# Fitting a minibinder to a lipoprotein

A phenylalanine on one strand of our target, a lipoprotein, meets both the second and third helices of a 65-residue minibinder. The binder's first helix lies against another patch, with a loop running between the two areas.

Target sequence: MKKTILLLLILCFSFSGCEKDDICDANTVTTPRLVVTFYDFNNSSVEKTVDNLSIIAEGMEEPITFSGSNLINGSTVSIPLKLDADTTTFRFTLNSGSTNPAALPNEDIIQFNYRRDNIFVSRACGFKTNFTLNGNSPFVHSDAATADGKWMLQVNVKNNIIANENETHLEIFF

Starting binder: NEEDDEKLLLEFWQLQIGGVRPMRAPPEQQKKFAEAEENGEEFSPEEQQEMIKEQVKYQVEQYKQ

This is the structural model for those sequences.
Amino acid sequence: MKKTILLLLILCFSFSGCEKDDICDANTVTTPRLVVTFYDFNNSSVEKTVDNLSIIAEGMEEPITFSGSNLINGSTVSIPLKLDADTTTFRFTLNSGSTNPAALPNEDIIQFNYRRDNIFVSRACGFKTNFTLNGNSPFVHSDAATADGKWMLQVNVKNNIIANENETHLEIFF
Amino acid sequence: NEEDDEKLLLEFWQLQIGGVRPMRAPPEQQKKFAEAEENGEEFSPEEQQEMIKEQVKYQVEQYKQ
């Protein structure tokens, strides 16, 4: 009985060195990305797949890579915002690399304007940053320097508070 | 410097695009957090920004391992 109690105490002592504060849970979402969903302009409740969409952030040499590819073929994308500035600018090229005359590449530019809210999560996880798109001019949508027309026919802020990735923040109709 | 900050930002964006990953505060920051809690102190916005840069650097370094 005394040896069993001693073994239990030793086991309890051994486990006490692994505290919750030293572990940042893998399911903890720290800094959210901006979630974009694409829709058919002529049928605005229907999600629309982009074909070979390339996204490059201003100042970067390479497009953003999604699941091992720098081309998106889906109806949603999650893009990161800068943690060291109050603005992030992206170039969105639809039909990237296409030689099809019916679907030539077309580049639009969106500059996002926001404030950053640093939120303490825990000692182990540190800070997360949430973003709130500005009430006045949450984004600036422009064509490429070569006037090829905007492929994004409408850009709508659905939720200006970017605090998680479980919902759409921006809607793009094309 | 500006080149190092741009490279760090690219590496961080690649981690975010590859999926949500656990972000772990550097051990030195964990100590700072504990001390601030004990003293009832808060970090200024400028201090938070520097700590976030340190977090990003630490996470990128952990990912490369």

All structures and outcomes here are computed predictions, untested by experiment. Each trial makes two swaps in the parent, the best binder so far, and is judged against it.

## Trial 1: R24Q/F33A

Problem: Binder loop residue R24 hydrogen-bonds to the backbone of target D22. In helix 2, F33 rests against target F120, R123, G126 and F127. Is R24Q/F33A likely to harm binding?

Solution: No, it is likely neutral, and the parent stays. A33 reaches only F120, but Q24 adds hydrogen bonds to the backbone of target C24 and A124. These may offset the lost packing.

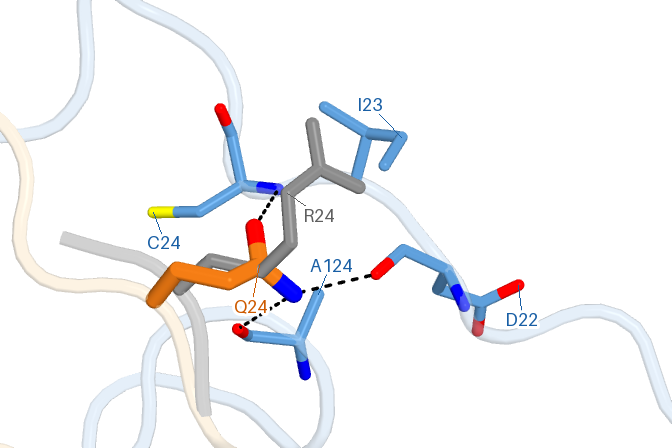
R24Q beside target D22, C24 and A124, with the old side chain gray, the new one orange and target residues blue. Dashes in these pictures mark polar contacts in a single prediction; the discussion ignores those that don't recur across predictions.

## Trial 2: L9E/E37L

Problem: L9, in helix 1, grazes target D84, while E37, in helix 2, has no lasting contact. With L9E/E37L, would predicted binding get stronger?

Solution: No, it would stay about the same, so we keep the parent. E9 puts a negative charge near D84, and L37 finds no partner. Neither old residue seems to have much to lose.

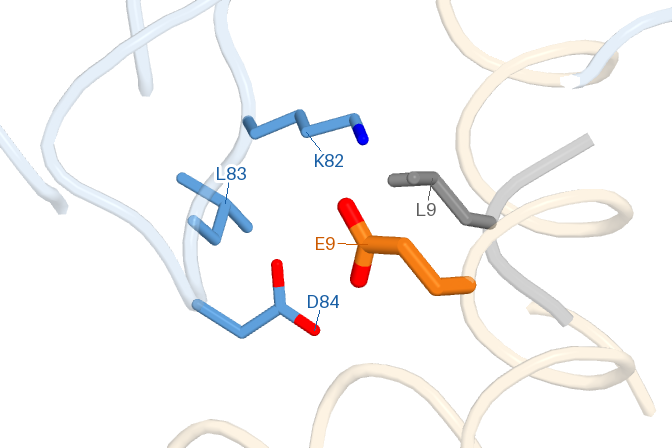
L9E near target K82, L83 and D84.

## Trial 3: P22L/M23L

Problem: In the binder's loop, P22 brushes target C24, and M23 brushes C24, A124, C125 and F127. Does P22L/M23L improve predicted binding, or is it a liability?

Solution: Neither; the parent stands. L22 lies against target C24, A26 and T28, while L23 meets T31 and makes a backbone hydrogen bond to T30. Binder I52 loses target L83, so the gains may simply be traded away.

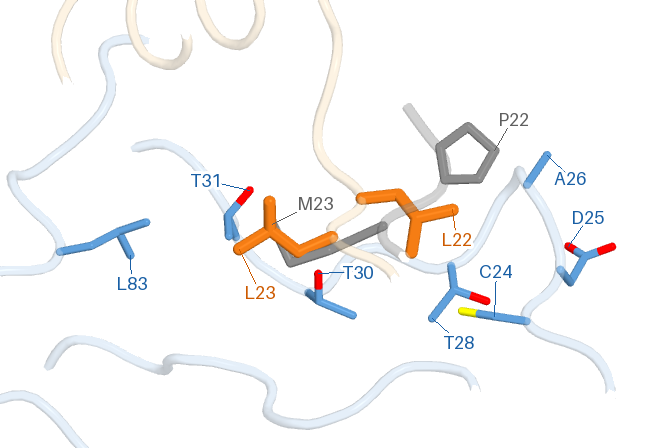
P22L/M23L near target C24, A26, T28, T30 and T31.

## Trial 4: A25M/F33A

Problem: Loop residue A25 shares a backbone hydrogen bond with target A124, and F33 covers the target's F120/F127 patch. What do we expect from A25M/F33A: gain, loss or wash?

Solution: A predicted loss, and we discard it. M25 keeps the backbone bond and takes over F33's partners, while A33 retains only F120. F33A is tolerated in trial 1, so either methionine is a poor stand-in or Q24 compensates there.

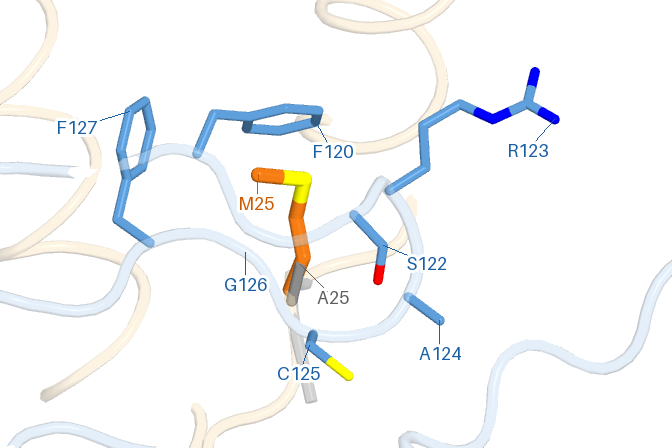
A25M beside target F120, R123, A124, G126 and F127.

## Trial 5: A25K/Q49H

Problem: A25 holds the backbone of target A124. In helix 3, Q49 hydrogen-bonds to target R116 and the backbone of L83. Does A25K/Q49H improve modelled recognition of the target?

Solution: No, modelled recognition worsens, and the parent remains. K25 only skims A124, and H49 makes no stable contact. Losing hydrogen bonds at both positions is the likely cause, though we cannot divide the blame.

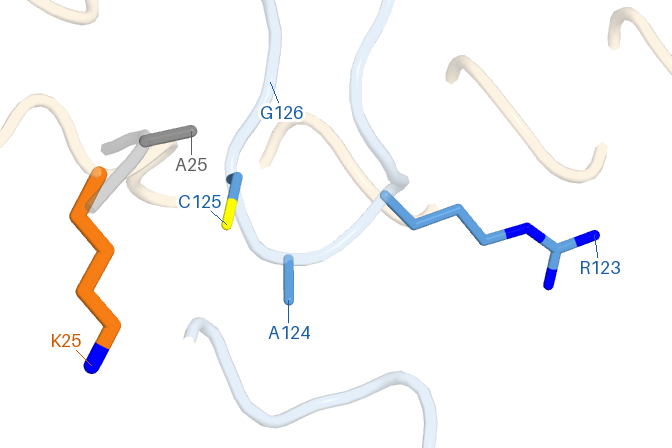
A25K near target R123, A124 and C125.

## Trial 6: F12Y/W13L

Problem: In helix 1, F12 leans on target L83, and W13 spreads across A57, M60, P80, K82 and T88. Is F12Y/W13L predicted to disrupt association?

Solution: No, predicted association is promoted, and this becomes the parent. Y12 keeps L83. L13 keeps A57, P80 and K82 and adds L81. Leucine may sit more easily here, but the contacts offer no clear explanation, especially as binder I17 loses target I64 and F66.

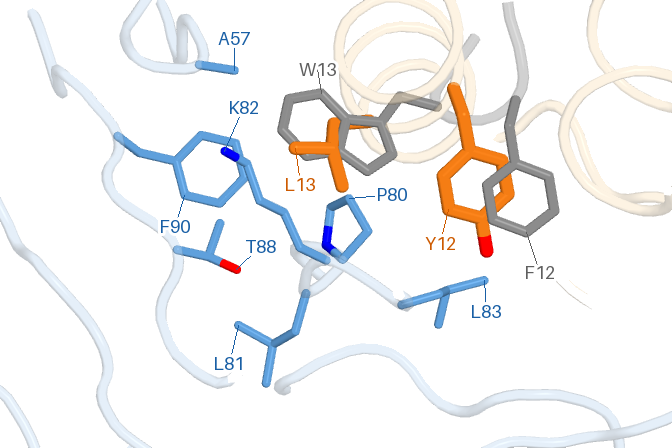
F12Y/W13L against target A57, P80, L81, K82 and L83.

## Trial 7: M23F/F33E

Problem: M23 lightly touches target C24 from the loop, while F33 sits on F120, R123, G126 and F127. Is M23F/F33E likely to harm binding?

Solution: Yes, it is likely harmful, so the parent stays. F23 makes only glancing contacts. E33 keeps F120 and R123 but loses G126 and F127. A carboxylate probably suits this largely nonpolar patch poorly, even with an arginine nearby.

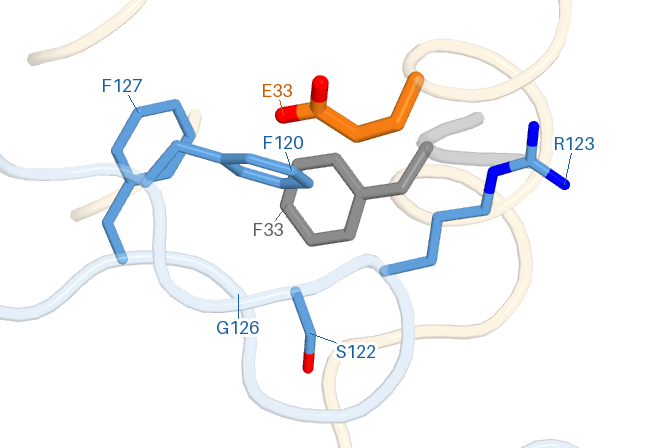
F33E beside target F120, R123, G126 and F127.

## Trial 8: E11I/F33E

Problem: E11, in helix 1, rests against target I64, and F33 again covers the F120/F127 patch. With E11I/F33E, would predicted binding get stronger?

Solution: No, it would weaken, and we set it aside. I11 does not hold I64, and E33 again loses G126 and F127. Two setbacks sharing F33E cast suspicion on it, although neither tests it alone.

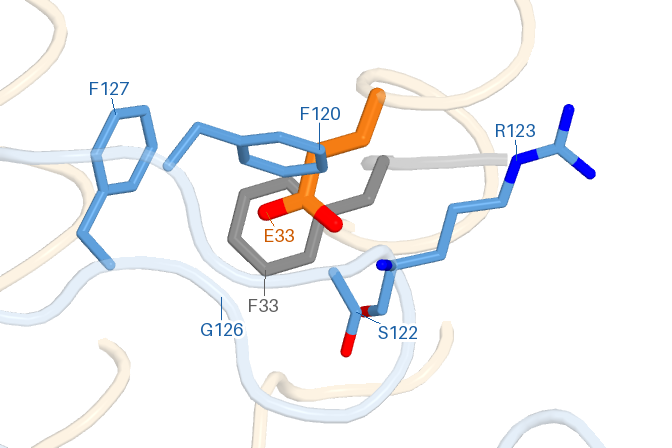
F33E facing target F120, S122, R123 and F127.

## Trial 9: L9Y/Q14R

Problem: In the parent's first helix, L9 touches target K82. Q14 lies against M60 and I64 and hydrogen-bonds to the backbone of I55 and A57. Does L9Y/Q14R improve predicted binding, or is it a liability?

Solution: It improves predicted binding, and both swaps carry forward. Y9 settles against target L83 and D84, whereas R14 keeps only M60. Since position 14 sheds contacts, the tyrosine's broad ring is the more plausible contributor.

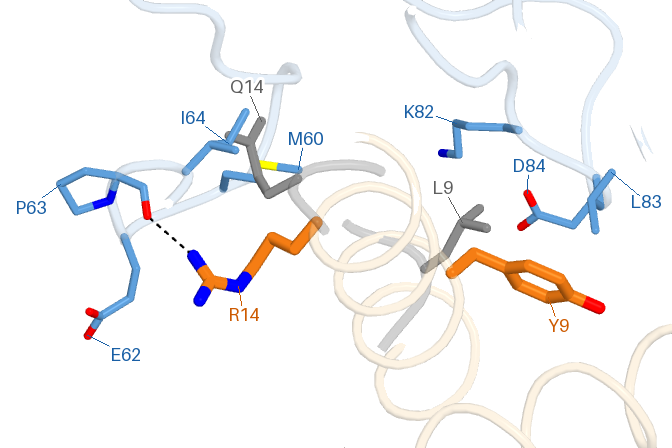
L9Y/Q14R near target M60, I64, K82, L83 and D84.

## Trial 10: A34E/Q48F

Problem: A34, in helix 2, grazes target R123. Q48, in helix 3, rests on target F127. What is the forecast for A34E/Q48F: gain, loss or wash?

Solution: A predicted loss; we keep the parent. E34 forms a salt bridge with R123, but F48 has no lasting contact, and binder F33 slips off target G126. The lost packing probably outweighs the new charge pair.

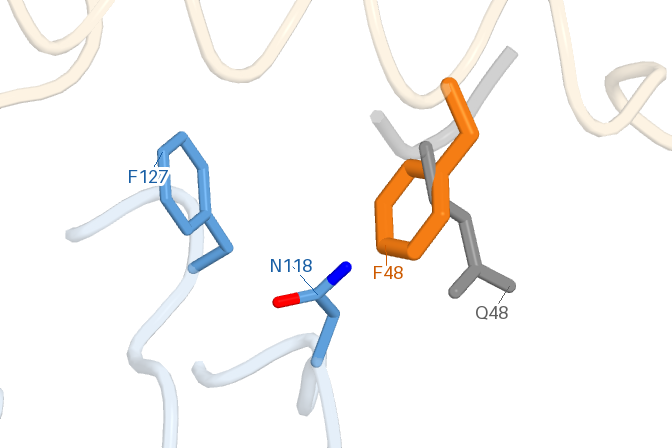
Q48F near target N118 and F127.

## Trial 11: R14E/I17N

Problem: R14 lies against target M60, and I17, in the loop just beyond it, against P80. Does R14E/I17N improve modelled recognition?

Solution: No, modelled recognition worsens, and the parent stands. E14 barely reaches M60, N17 moves to target I64, and binder I52 loses target L83. Weaker nonpolar packing may be responsible, and E14 could also be repelled by the target's nearby E62.

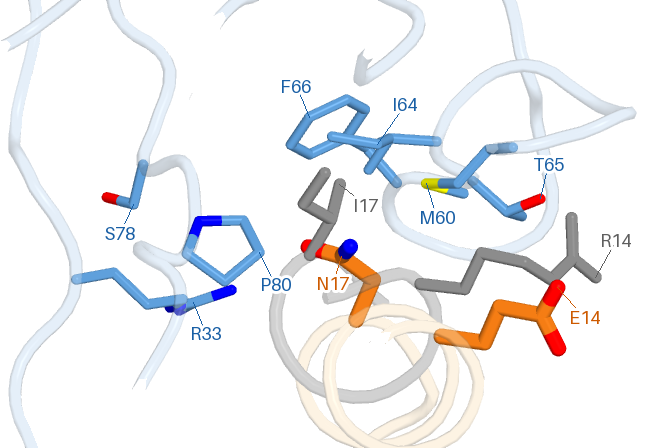
R14E/I17N near target M60, I64, F66 and P80.

## Trial 12: R24Y/Q55P

Problem: R24 now rests on target C24. Q55, in helix 3, touches target G126 and hydrogen-bonds to the backbone of F127. Is R24Y/Q55P predicted to disrupt association?

Solution: Yes, predicted association suffers, so we drop it. Y24 keeps C24, but P55 loses its hold on the target. Proline cannot donate glutamine's hydrogen bond and tends to distort helices, making it the likelier culprit.

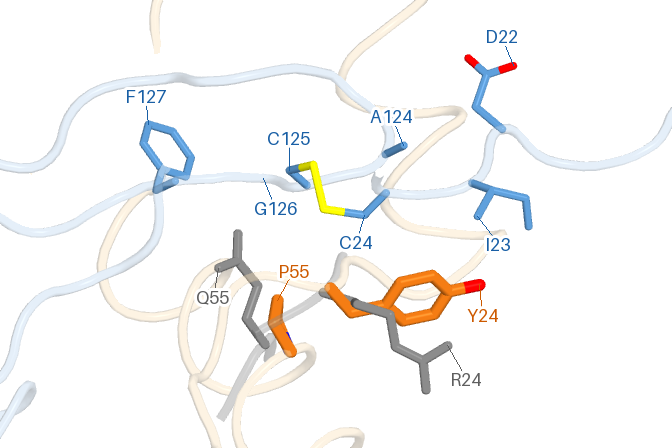
R24Y/Q55P near target C24, G126 and F127.

## Trial 13: L13M/Q48G

Problem: L13 nestles against target P80, L81 and K82, and Q48 against F127. Is L13M/Q48G likely to harm binding?

Solution: Yes, it is likely harmful, and the parent remains. M13 keeps its partners and adds target F90, while G48 only brushes N118 and F127. As in trial 10, poorer coverage of F127 accompanies the decline, and glycine may also loosen the helix.

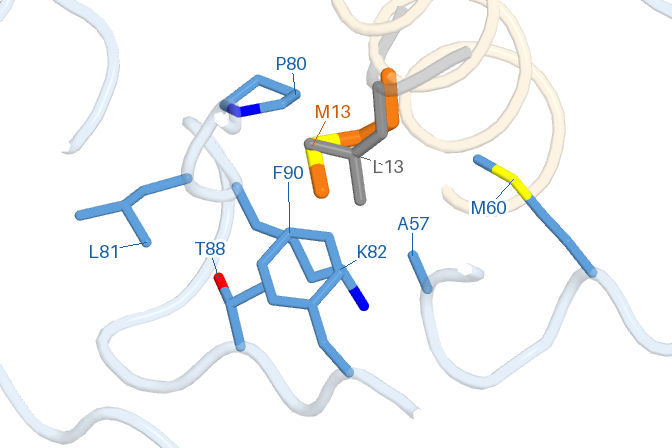
L13M beside target P80, L81, K82 and F90.

## Trial 14: P22M/A34K

Problem: P22 now lies against target C24 and A26, while A34 skims R123. With P22M/A34K, would predicted binding get stronger?

Solution: No, it would stay about the same, leaving the parent in place. M22 has no steady partner, and K34 touches R123 despite their like charges. With trial 3, this suggests that position 22 contributes little.

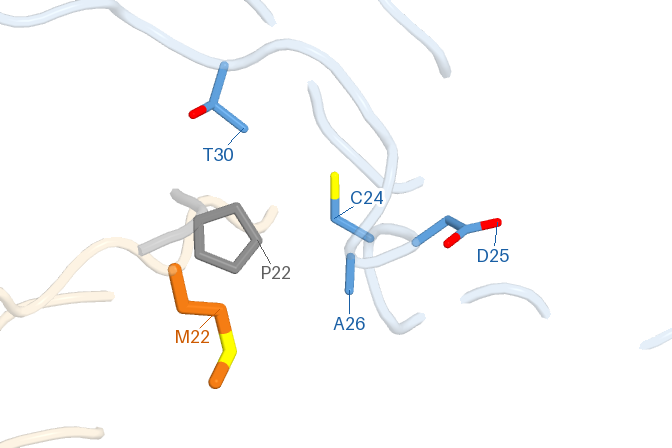
P22M near target C24, D25 and A26.

## Trial 15: Y12F/L13W

Problem: Y12 touches target L83, and L13 touches P80, L81 and K82. Does Y12F/L13W, which restores the starting residues, improve predicted binding, or is it a liability?

Solution: Neither, so Y12 and L13 stay. F12 holds L83, and W13 extends to target A57, M60, T88 and F90, while binder L10 and P22 lose contacts. The advantage in trial 6 apparently depends on the surrounding sequence.

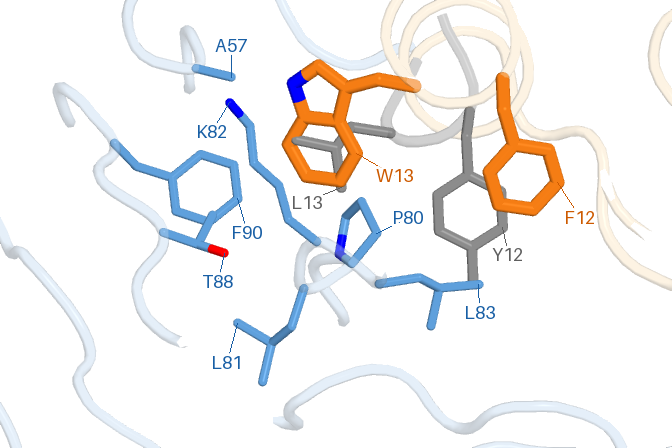
Y12F/L13W against target A57, P80, L83, T88 and F90.

## Trial 16: Y9R/R24L

Problem: Y9 covers target L83 and D84, and R24 rests on target C24. What do we expect from Y9R/R24L: gain, loss or wash?

Solution: A predicted loss, and the parent stays. R9 forms a salt bridge with D84 but gives up L83, and L24 makes only faint contacts. Since E9 is tolerated in trial 2, packing may matter more than charge at position 9, though R24L could also be responsible.

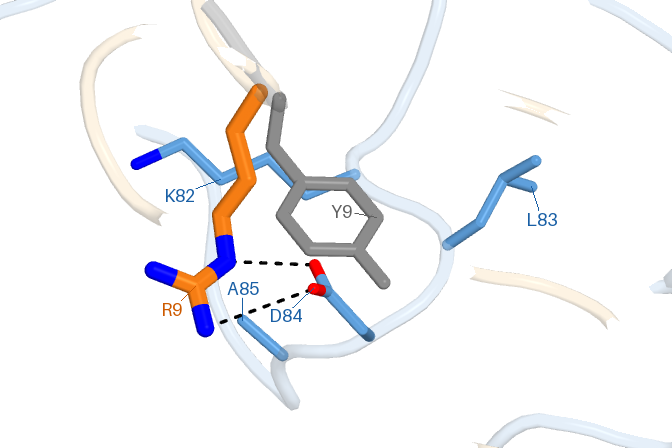
Y9R beside target K82, L83 and D84.

## Trial 17: R14Q/G19K

Problem: R14 rests on target M60, and loop residue G19 grazes target R33. Does R14Q/G19K improve modelled recognition?

Solution: Yes, modelled recognition improves, giving a new parent. Q14 lies against target M60, E62 and P63 and hydrogen-bonds with T65 and the P63 backbone. K19 hydrogen-bonds to target T30 and the T31 backbone and forms a salt bridge with E165, despite lying against the like-charged R33. Both polar networks plausibly help, and neither is tested separately.

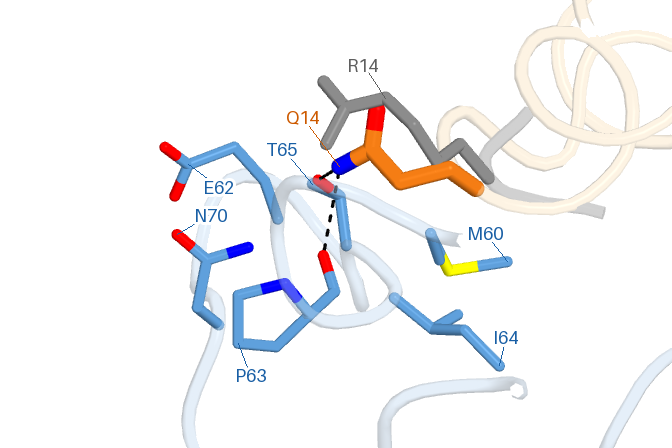
R14Q near target M60, E62, P63 and T65.

## The best design

The trial 17 binder is the overall best, predicted to be far better than the start and modelled with a confident interface. It carries L9Y/F12Y/W13L/G19K, with position 14 back to glutamine.

Final binder: NEEDDEKLYLEYLQLQIGKVRPMRAPPEQQKKFAEAEENGEEFSPEEQQEMIKEQVKYQVEQYKQ

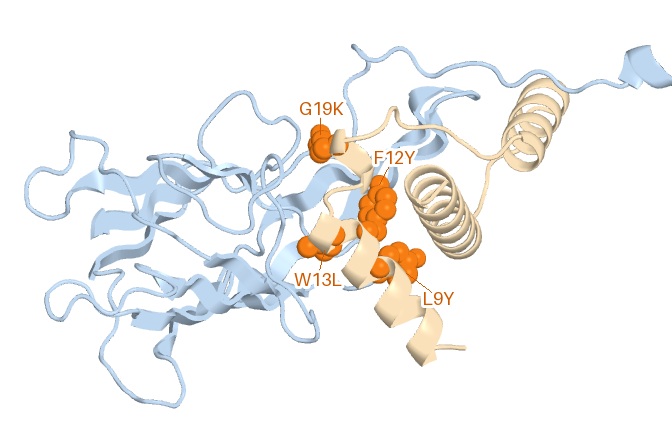
The final complex, with the target pale blue, the binder pale orange and side chains that differ from the start as orange spheres.

## What this target wants

The predictions favor keeping target F127 surrounded by binder F33, Q48, M51 and I52, with Q55 hydrogen-bonding to its backbone. Nearby, they favor Q49 linking target R116 and L83, and a small residue at binder position 25 pairing with the backbone of target A124.

Along helix 1, they favor aromatic residues at 9 and 12 against target L83, leucine at 10 against M60, and a hydrophobic residue at 13, either leucine or tryptophan, against P80 to K82. Glutamine at 14 and lysine at 19 together supply polar links to target T65, T30 and E165.

They disfavor glutamate at 33, larger residues at 25, and swaps at 48, 49 or 55 that surrender contacts, especially to glycine or proline. New salt bridges do not make up for lost packing in these models. Because swaps come in pairs, each single-position preference remains an inference.